User: The target is a type I site-specific deoxyribonuclease from an unclassified Thermococcus, possibly just one domain of it.

Target sequence: MWGTLRIPVSRELLETIEYTKKISTRISNEEATKQHLILPLLQVLGWDINNPDEVYPEATSSNGQRPDYVLKVNYRPVAFLEAKNAKSKIFRGNKVILRHARQLLGYCFEEGVALGILTNGIQWALLKTFEPWKKIEDRVLVAVDLRVQDIEEAAERLVWFSRRSIRTYYSSGIQIPKEYSEISRTPRKYQPRGLL

Starting binder: MTSLERLAELRAELKRAYRRIDAQADAVIDEFEASGRELSDEEVEELSAAVGRVDDRFAQEKVRLADRIKAQEAKIDAETGGRVDLYPLFP

Predicted structure:
């Protein structure tokens, strides 16, 4: 029973989600997506984006195959993050886009890193990199879509991308709710009852 | 050869196997995406199944290599009392 943690959803996370949704329609390239959508969410999730010992930007290779960031805990890589621009889907329905996921997981696997993060700032996927008996799309641990999920649901899922959650994943048996692996598991509507 | 050098060899072997498998999966994805049209939900399911069959052909090889790596890491941990950093990449 020791070490079971629930990480609370902060007001700052909720505010950052709302801002991200608002500005995303005006952002259409990968660098703007990283700077204005992805890094601010990482920061509110407890990553020190100004510390290269926590968030290390990789140099883009000539073929563009390296992940955009290395996330580190105690000086060790714990996840690679691949960014796509805000206009490029990460999910089609409940299915992660295979070419994007395969590129990321291949690099994670080659480097021995157990977790991959694939995101366009609006859609986020946490992936387990080595489960050889599963299809890649079945290796999604957490699926987030800020346009589909209500803010509370999105925030509860985004918490699993936090520095604290990822550190705990490596050090304890904390279980991620299985329903978080699909975007449409628990949709919530903002519309008053009876309007649809 | 040292235990660390053996671990590095096993990791390199796994990387080579993974790259070979990835080339075959890439060819399948390229065929489905050749038209440039956005795939329908049914076509996405078919693509997933086709890529899954590529992965299935090589799953046993990947598992055997991963198990050998885990065994080598455990051997090094035993030899060093856990004092050598192998990375915490395998929960």
């Amino acid at each position: 029973m020791w070490g079971t943690l629930r990480i609370p959803v902060s007001r700052e996370l909720l505010e950052t989600i709302e801002y991200t949704k608002k500005i995303s329609t005006r952002i259409s390239n990968e660098e703007a997506t990283k700077q204005h959508l992805i890094l601010p969410l990482l920061q509110v999730l407890g990553w020190d984006i100004n510390n290269p010992d926590e968030v290390y930007p990789e140099a883009t290779s000539s073929n563009g195959q390296r992940p955009d960031y290395v996330l580190k805990v105690n000086y060790r890589p714990v996840a690679f993050l691949e960014a796509k621009n805000a206009k490029s889907k990460i999910f089609r329905g409940n299915k992660v886009i295979l070419r994007h996921a395969r590129q990321l997981l291949g690099y994670c696997f080659e480097e021995g890193v157990a977790l991959g993060i694939l995101t366009n700032g609006i859609q986020w996927a946490l992936l387990k990199t080595f489960e050889p008996w599963k299809k890649i799309e079945d290796r999604v641990l957490v699926a987030v879509d800020l346009r589909v999920q209500d803010i509370e649901e999105a925030a509860e899922r985004l918490v699993w991308f936090s520095r604290r959650s990822i550190r705990t994943y490596y050090s304890s048996g904390i279980q991620i709710p299985k329903e978080y692996s699909e975007i449409s598991r628990t949709p919530r509507k903002y519309q008053p009852r009876g309007l649809l | 050869m040292t235990s660390l050098e053996r671990l590095a060899e096993l990791r390199a072997e796994l990387k080579r196997a993974y790259r070979r498998i990835d080339a075959q999966a890439d060819a399948v994805i390229d065929e489905f995406e050749a038209s440039g049209r956005e795939l329908s939900d049914e076509e996405v399911e078919e693509l997933s199944a086709a890529v899954g069959r590529v992965d299935d052909r090589f799953a046993q090889e990947k598992v055997r290599l991963a198990d050998r790596i885990k065994a080598q890491e455990a051997k090094i941990d035993a030899e060093t009392g856990g004092r050598v950093d192998l990375y915490p990449l395998f929960p």

All structures and binding outcomes here are computed predictions, not assay measurements.

What happens when the binder takes D30Q and E38S?

Reply: This mutant is predicted to bind worse. D30, in the binder's first helix, forms a salt bridge with the target's R99, while E38, in the following loop, pairs with the target's K89 and R92. Both replacements are neutral, so lost charge pairing is a plausible cause, though the mutant cannot be placed reliably on the target.

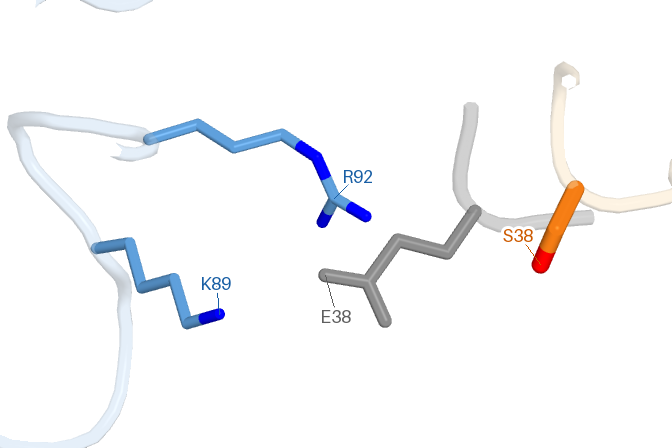
E38S, laid onto the earlier pose, near target K89 and R92, with the old side chain gray, the new one orange and target residues blue. Dashes in these pictures mark polar contacts in a single prediction; the text counts only contacts that most of the models share.

User: What about L39W with L47I?

Reply: Predicted affinity is lower, so the starting binder remains the working design. Loop residue L39 grazes the target's R92, and L47, in the second helix, rests against the target's L98. A bulky indole or a β-branched side chain may fit poorly here, but the mutant's position is too uncertain to tell.

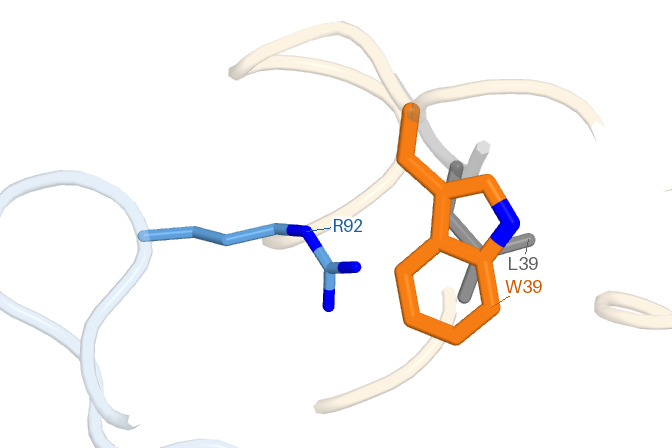
L39W beside target R92.

User: And D22A with F90Y?

Reply: The pair is predicted to stabilize the complex, and becomes the working design. In the first helix, A22 gives up D22's salt bridge and only brushes the target's R102. In the tail, F90 has no consistent partner, whereas Y90 lies against the target's F130, and binder P91 gains the target's Y169. The added tail contacts may outweigh the lost bridge, but neither edit is tested alone.

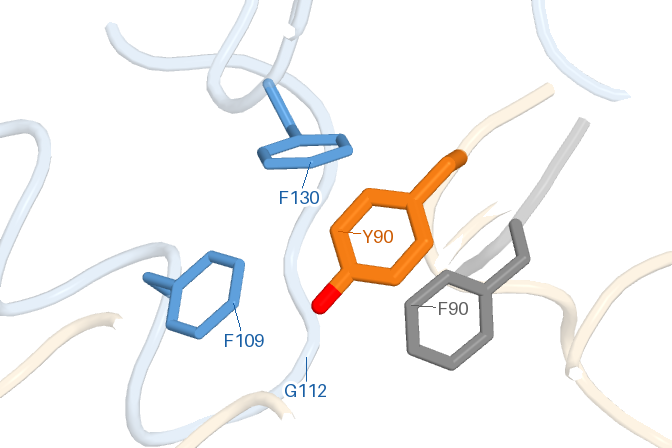
F90Y among target F109, G112 and F130.

User: How do D26E and E38W fare?

Reply: They are predicted to destabilize the complex greatly, leaving no dependable pose. D26, in the first helix, touches the target's R102 and pairs with its charge, while E38 bridges to the target's R92. Glutamate keeps the charge at 26 but extends its reach, and tryptophan removes the charge at 38. Either could upset the pairing.

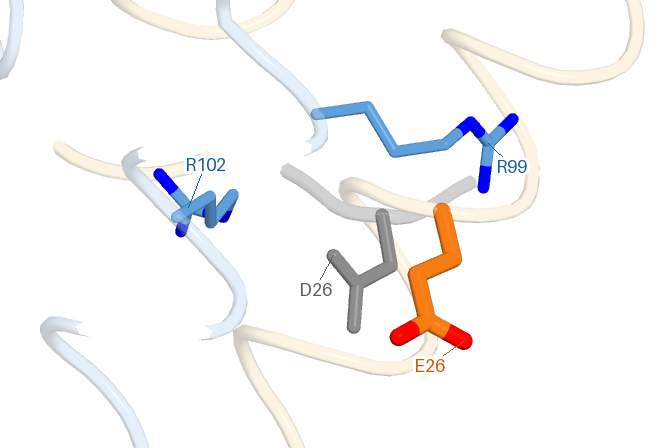
D26E with target R99 and R102.

User: Suppose D26Y comes with V51A?

Reply: Binding is predicted to be far worse. Tyrosine cannot make D26's salt bridge to the target's R102, and alanine shrinks a second-helix side chain that leans on the target's L98. The mutant has no trustworthy placement, so weaker polar and hydrophobic contacts are only a likely explanation.

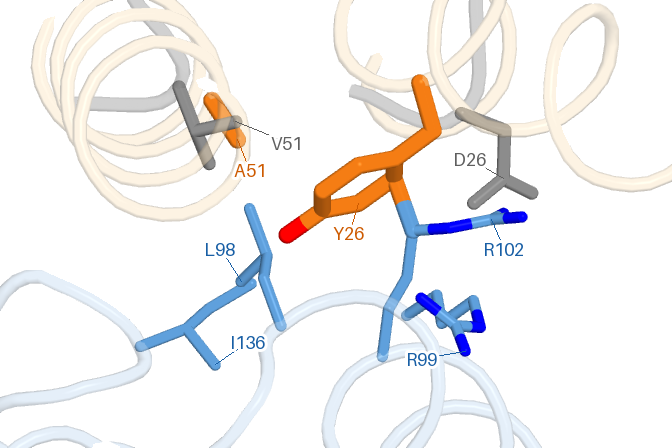
D26Y and V51A near target L98, R99, R102 and I136.

User: What do I29Y and G52Q do?

Reply: Predicted affinity falls sharply. I29, in the first helix, nestles against the target's L98 and R99, and G52, in the second, skims the target's K135. Both edits add bulk where there may be little room, although the resulting pose is too doubtful to reveal a clash.

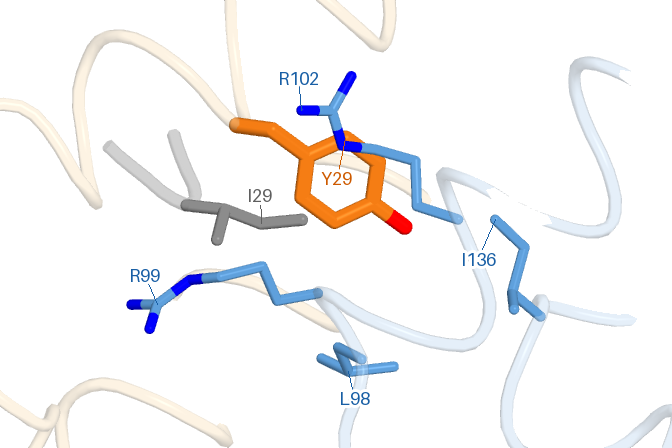
I29Y beside target L98, R99, R102 and I136.

User: How about E45M and V51I, both in the second helix?

Reply: The mutant is predicted to bind worse. E45 forms a salt bridge with the target's K95, whereas M45 finds no lasting partner. I51, although larger than valine, makes less contact with the target's L98. Binder I29 gains the target's R102, but other contacts go, including binder D85's bridge to the target's R76. Extra hydrophobic bulk apparently fails to compensate.

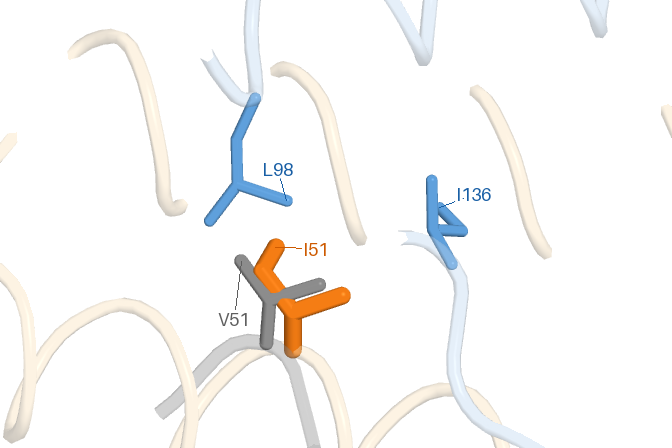
V51I near target L98 and I136.

User: And L39K together with D41Y?

Reply: These are predicted to destabilize the complex severely. L39 and D41, where the binder's loop enters the second helix, each lightly touch the target's R92. Adding a positive charge and removing a negative one could be unfavorable beside that arginine, but there is no credible pose to confirm it.

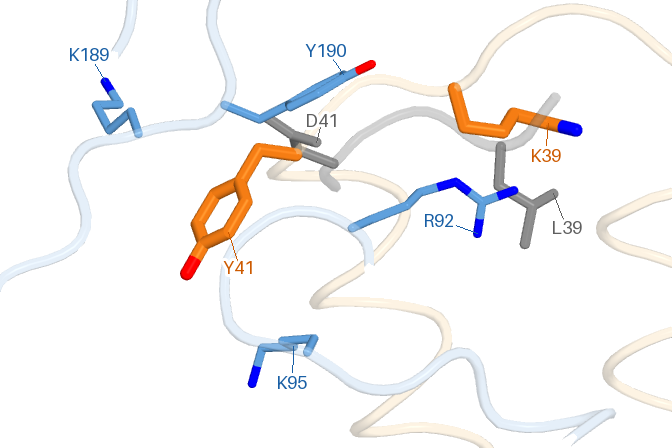
D41Y and L39K with target R92, K95, K189 and Y190.

User: What comes of I21W and V63K?

Reply: Predicted affinity is higher, and both edits enter the working design. I21, in the first helix, has no regular contact, but W21 reaches the target's R102 and I136. A broad indole suits both an arginine and a hydrophobic neighbor. Binder Y18 also gains a hydrogen bond to the target's G106 backbone. In the second helix, K63 loses V63's contacts with the target's P132 and W133, and binder K62 moves away from the target's P132 and like-charged R139. Tryptophan looks the likelier contributor, though it is not isolated.

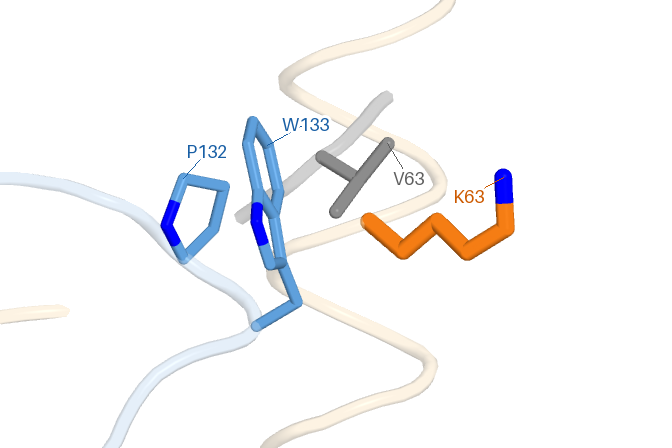
V63K next to target P132 and W133.

User: What is the effect of L14N with E38L?

Reply: This mutant is predicted to bind much worse. L14, in the first helix, touches the target's F109 and F130, while polar N14 retains only F109. L38 loses E38's salt bridge to the target's R92 and gains nothing. The edits seem to mismatch both sites, putting an amide against aromatic rings and a hydrocarbon near a charge.

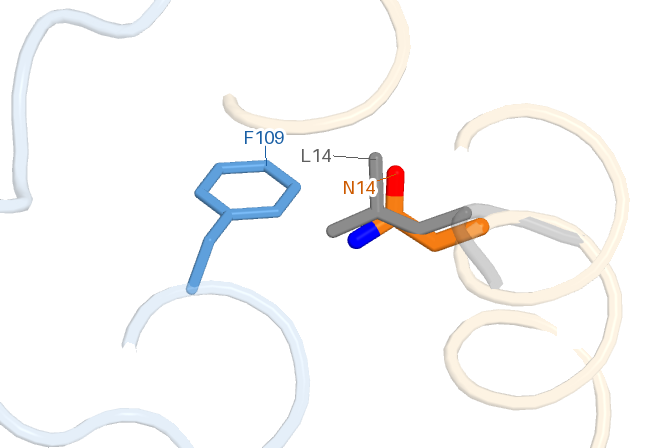
L14N by target F109, with the old binder laid onto the new pose.

User: How does the binder respond to A22I and L39E?

Reply: Its predicted affinity is far lower, and its placement becomes unreliable. A22 sits just within reach of the target's R102, so isoleucine may crowd that spot. L39 now hydrogen-bonds to the target's R92 through its backbone. An acid might seem attractive there, but aromatic, basic and acidic replacements have all appeared in poorer mutants, perhaps because leucine helps shape the loop.

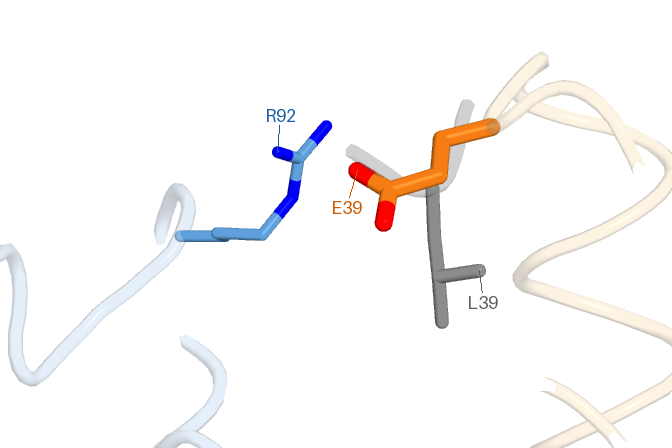
L39E near target R92, laid onto the earlier design's pose.

User: What about R64D and P91I?

Reply: They are predicted to stabilize the complex, and the working design keeps both. Position 64, in the second helix, has no persistent target contact before or after. Terminal P91 touches the target's A114 and Y169 and makes a backbone hydrogen bond to its K128, whereas I91 merely grazes its F130. Binder L14 and Y90 lose F130, but L14 and Y18 gain the target's P132, and A22 settles against its R102. The edited residues' own contacts do not explain the gain; the first helix may simply sit better.

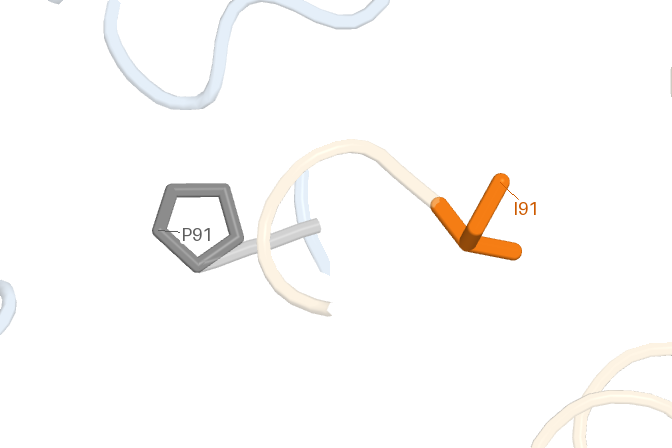
P91I, with the old binder laid onto the new pose and no target residue close enough to draw.

User: And Y18V with R19F, in the first helix?

Reply: Binding is predicted to be worse. Y18 hydrogen-bonds to the backbone of the target's L105 and G106 and lies against its G106, F109 and P132. Valine, short and without a hydroxyl, keeps only F109. F19 trades R19's salt bridge with the target's E110 for a faint touch, and binder K15 loses its hydrogen bond to E110's backbone. These polar losses probably contribute.

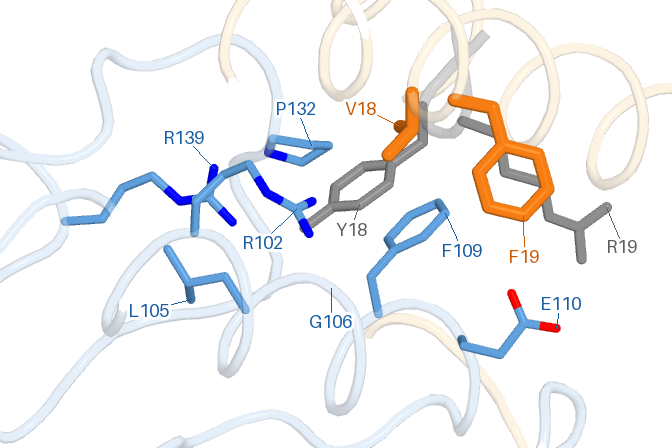
Y18V and R19F with target L105, G106, F109, E110 and P132.

User: What happens with I29V and S48T?

Reply: Predicted affinity drops steeply, and the binder shifts on the target. I29 spans the target's L98, R99 and R102, but V29 reaches only R99. S48, in the second helix, hydrogen-bonds to the target's E137, while T48 makes only glancing contacts. Binder Y18 also loses both hydrogen bonds. Each edit differs by just one carbon, suggesting a close fit at one or both sites.

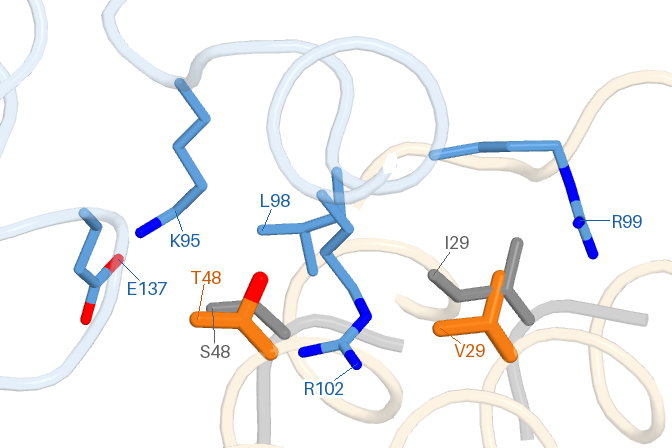
I29V and S48T among target K95, L98, R99, R102 and E137.

User: How do E33D and E38Q turn out?

Reply: The pair is predicted to destabilize the complex greatly. D33, in the first helix, preserves E33's contact and salt bridge with the target's R99. Q38 is about glutamate's size but uncharged, and loses the bridges to the target's K89 and R92. Some first-helix contacts also disappear. The charge at 38 is the main suspect, consistent with every other replacement there, though each has a companion edit.

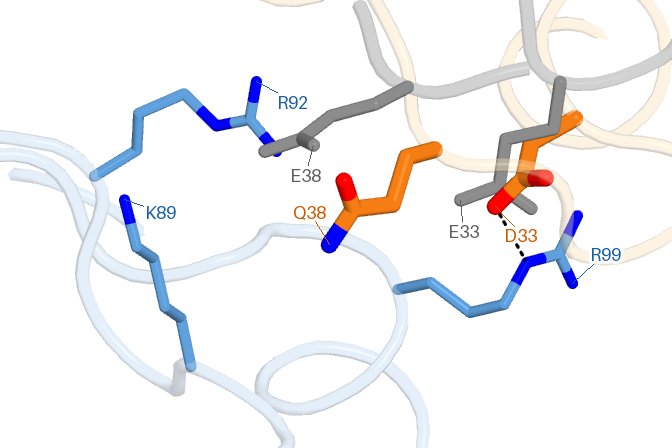
E33D and E38Q with target K89, R92 and R99.

User: What of W21V and Y87D?

Reply: The mutant is predicted to bind far worse. V21 loses W21's contacts with the target's R102 and I136. In the tail, Y87 lies against the target's R76, which D87 scarcely reaches despite its complementary charge. Binder Y18 loses contacts too. Both arginines may favor a broad ring beside them, although the two effects cannot be separated.

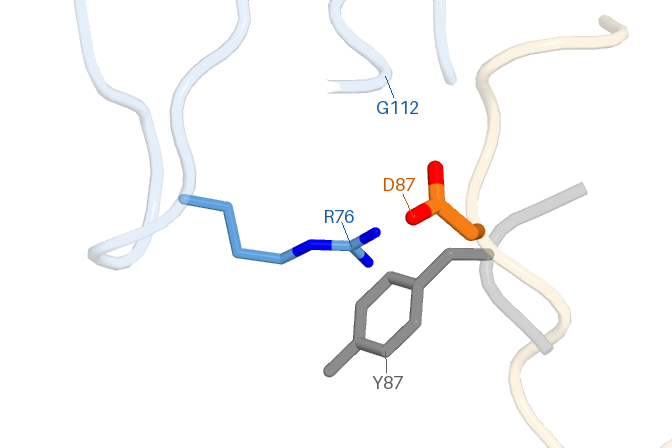
Y87D near target R76 and G112.

User: And K15Q with A22D?

Reply: Predicted affinity is much lower, with no well-defined pose. K15, in the first helix, rests on the target's F109 and hydrogen-bonds to the backbone of its E110; glutamine is shorter and neutral. A22 touches the target's R102. Aspartate bridges to that arginine in the starting binder, but may fit less well now that W21 is alongside, or the fall may come from K15Q.

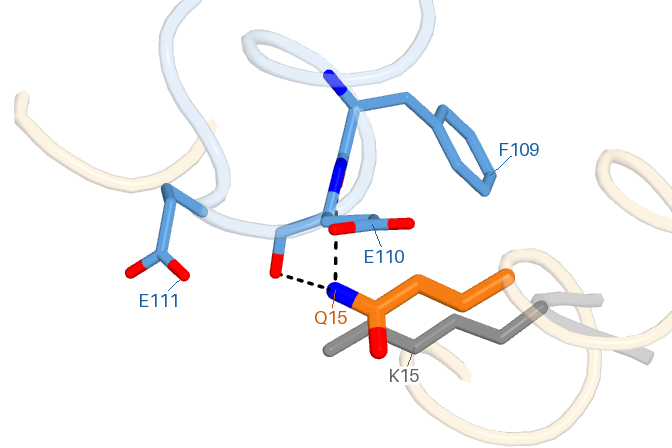
K15Q beside target F109, E110 and E111.

User: What do D67E and L89I give?

Reply: They are predicted to bind worse, so the working design stands. Neither acid at 67, in the second helix, engages the target consistently. In the binder's tail, L89 touches the target's Y170, whereas I89 meets its G112, and binder Y90 regains the target's F130. This exchange does not clearly explain the decline.

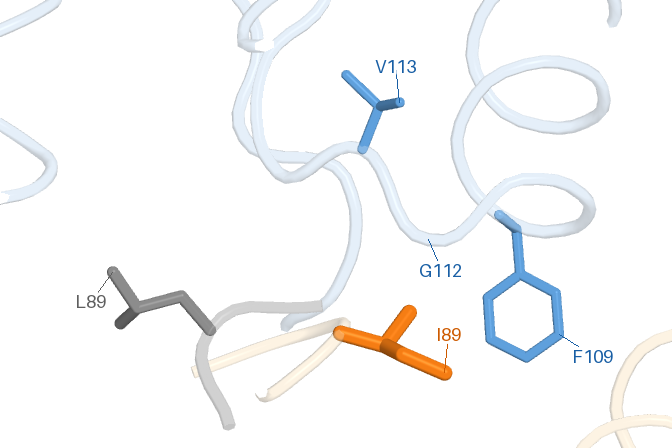
L89I near target F109, G112 and V113, with the old binder laid onto the new pose.

User: Which design is best overall?

Reply: It is the one carrying I21W, A22 from D22A, V63K, R64D, F90Y and P91I. It is predicted to bind far better than the start, with a confidently modelled interface.

Final binder: MTSLERLAELRAELKRAYRRWAAQADAVIDEFEASGRELSDEEVEELSAAVGRVDDRFAQEKKDLADRIKAQEAKIDAETGGRVDLYPLYI

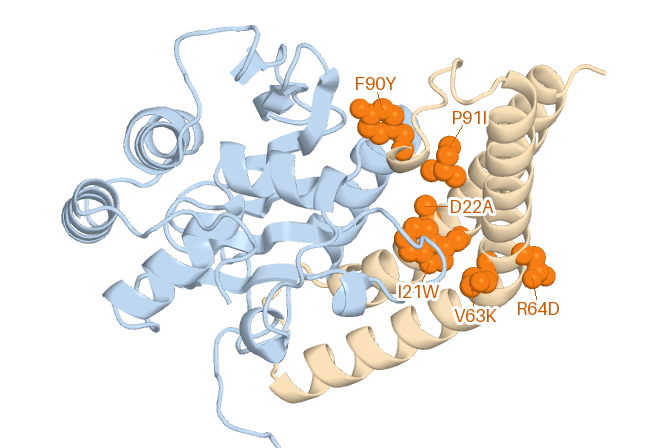
The final complex, with the target pale blue, the binder pale orange and side chains that differ from the start as orange spheres.

User: What does this target want from a binder?

Reply: The predictions favor acids facing its basic residues: binder D26, D30 and E33 at the target's R99 and R102, binder E38 at its K89 and R92, and binder E45 at its K95. Binder K15 and R19 supply the opposite charge near the target's E110.

They also favor closely fitted nonpolar contacts: binder L14 against the target's F109 and P132, and binder I29 and V51 against its L98. Aromatic rings suit binder positions 18, 21 and 87, with Y18 bonding to the target's backbone, W21 covering its R102 and I136, and Y87 meeting its R76. Small side chains suit binder A22, S48 and G52, with serine providing a hydrogen bond to the target's E137.

Since edits come in pairs, these single-position preferences remain inferences. On that basis, the predictions argue against neutralizing E38, replacing L39, shrinking the contacting rings or resizing I29 and V51, even by one carbon.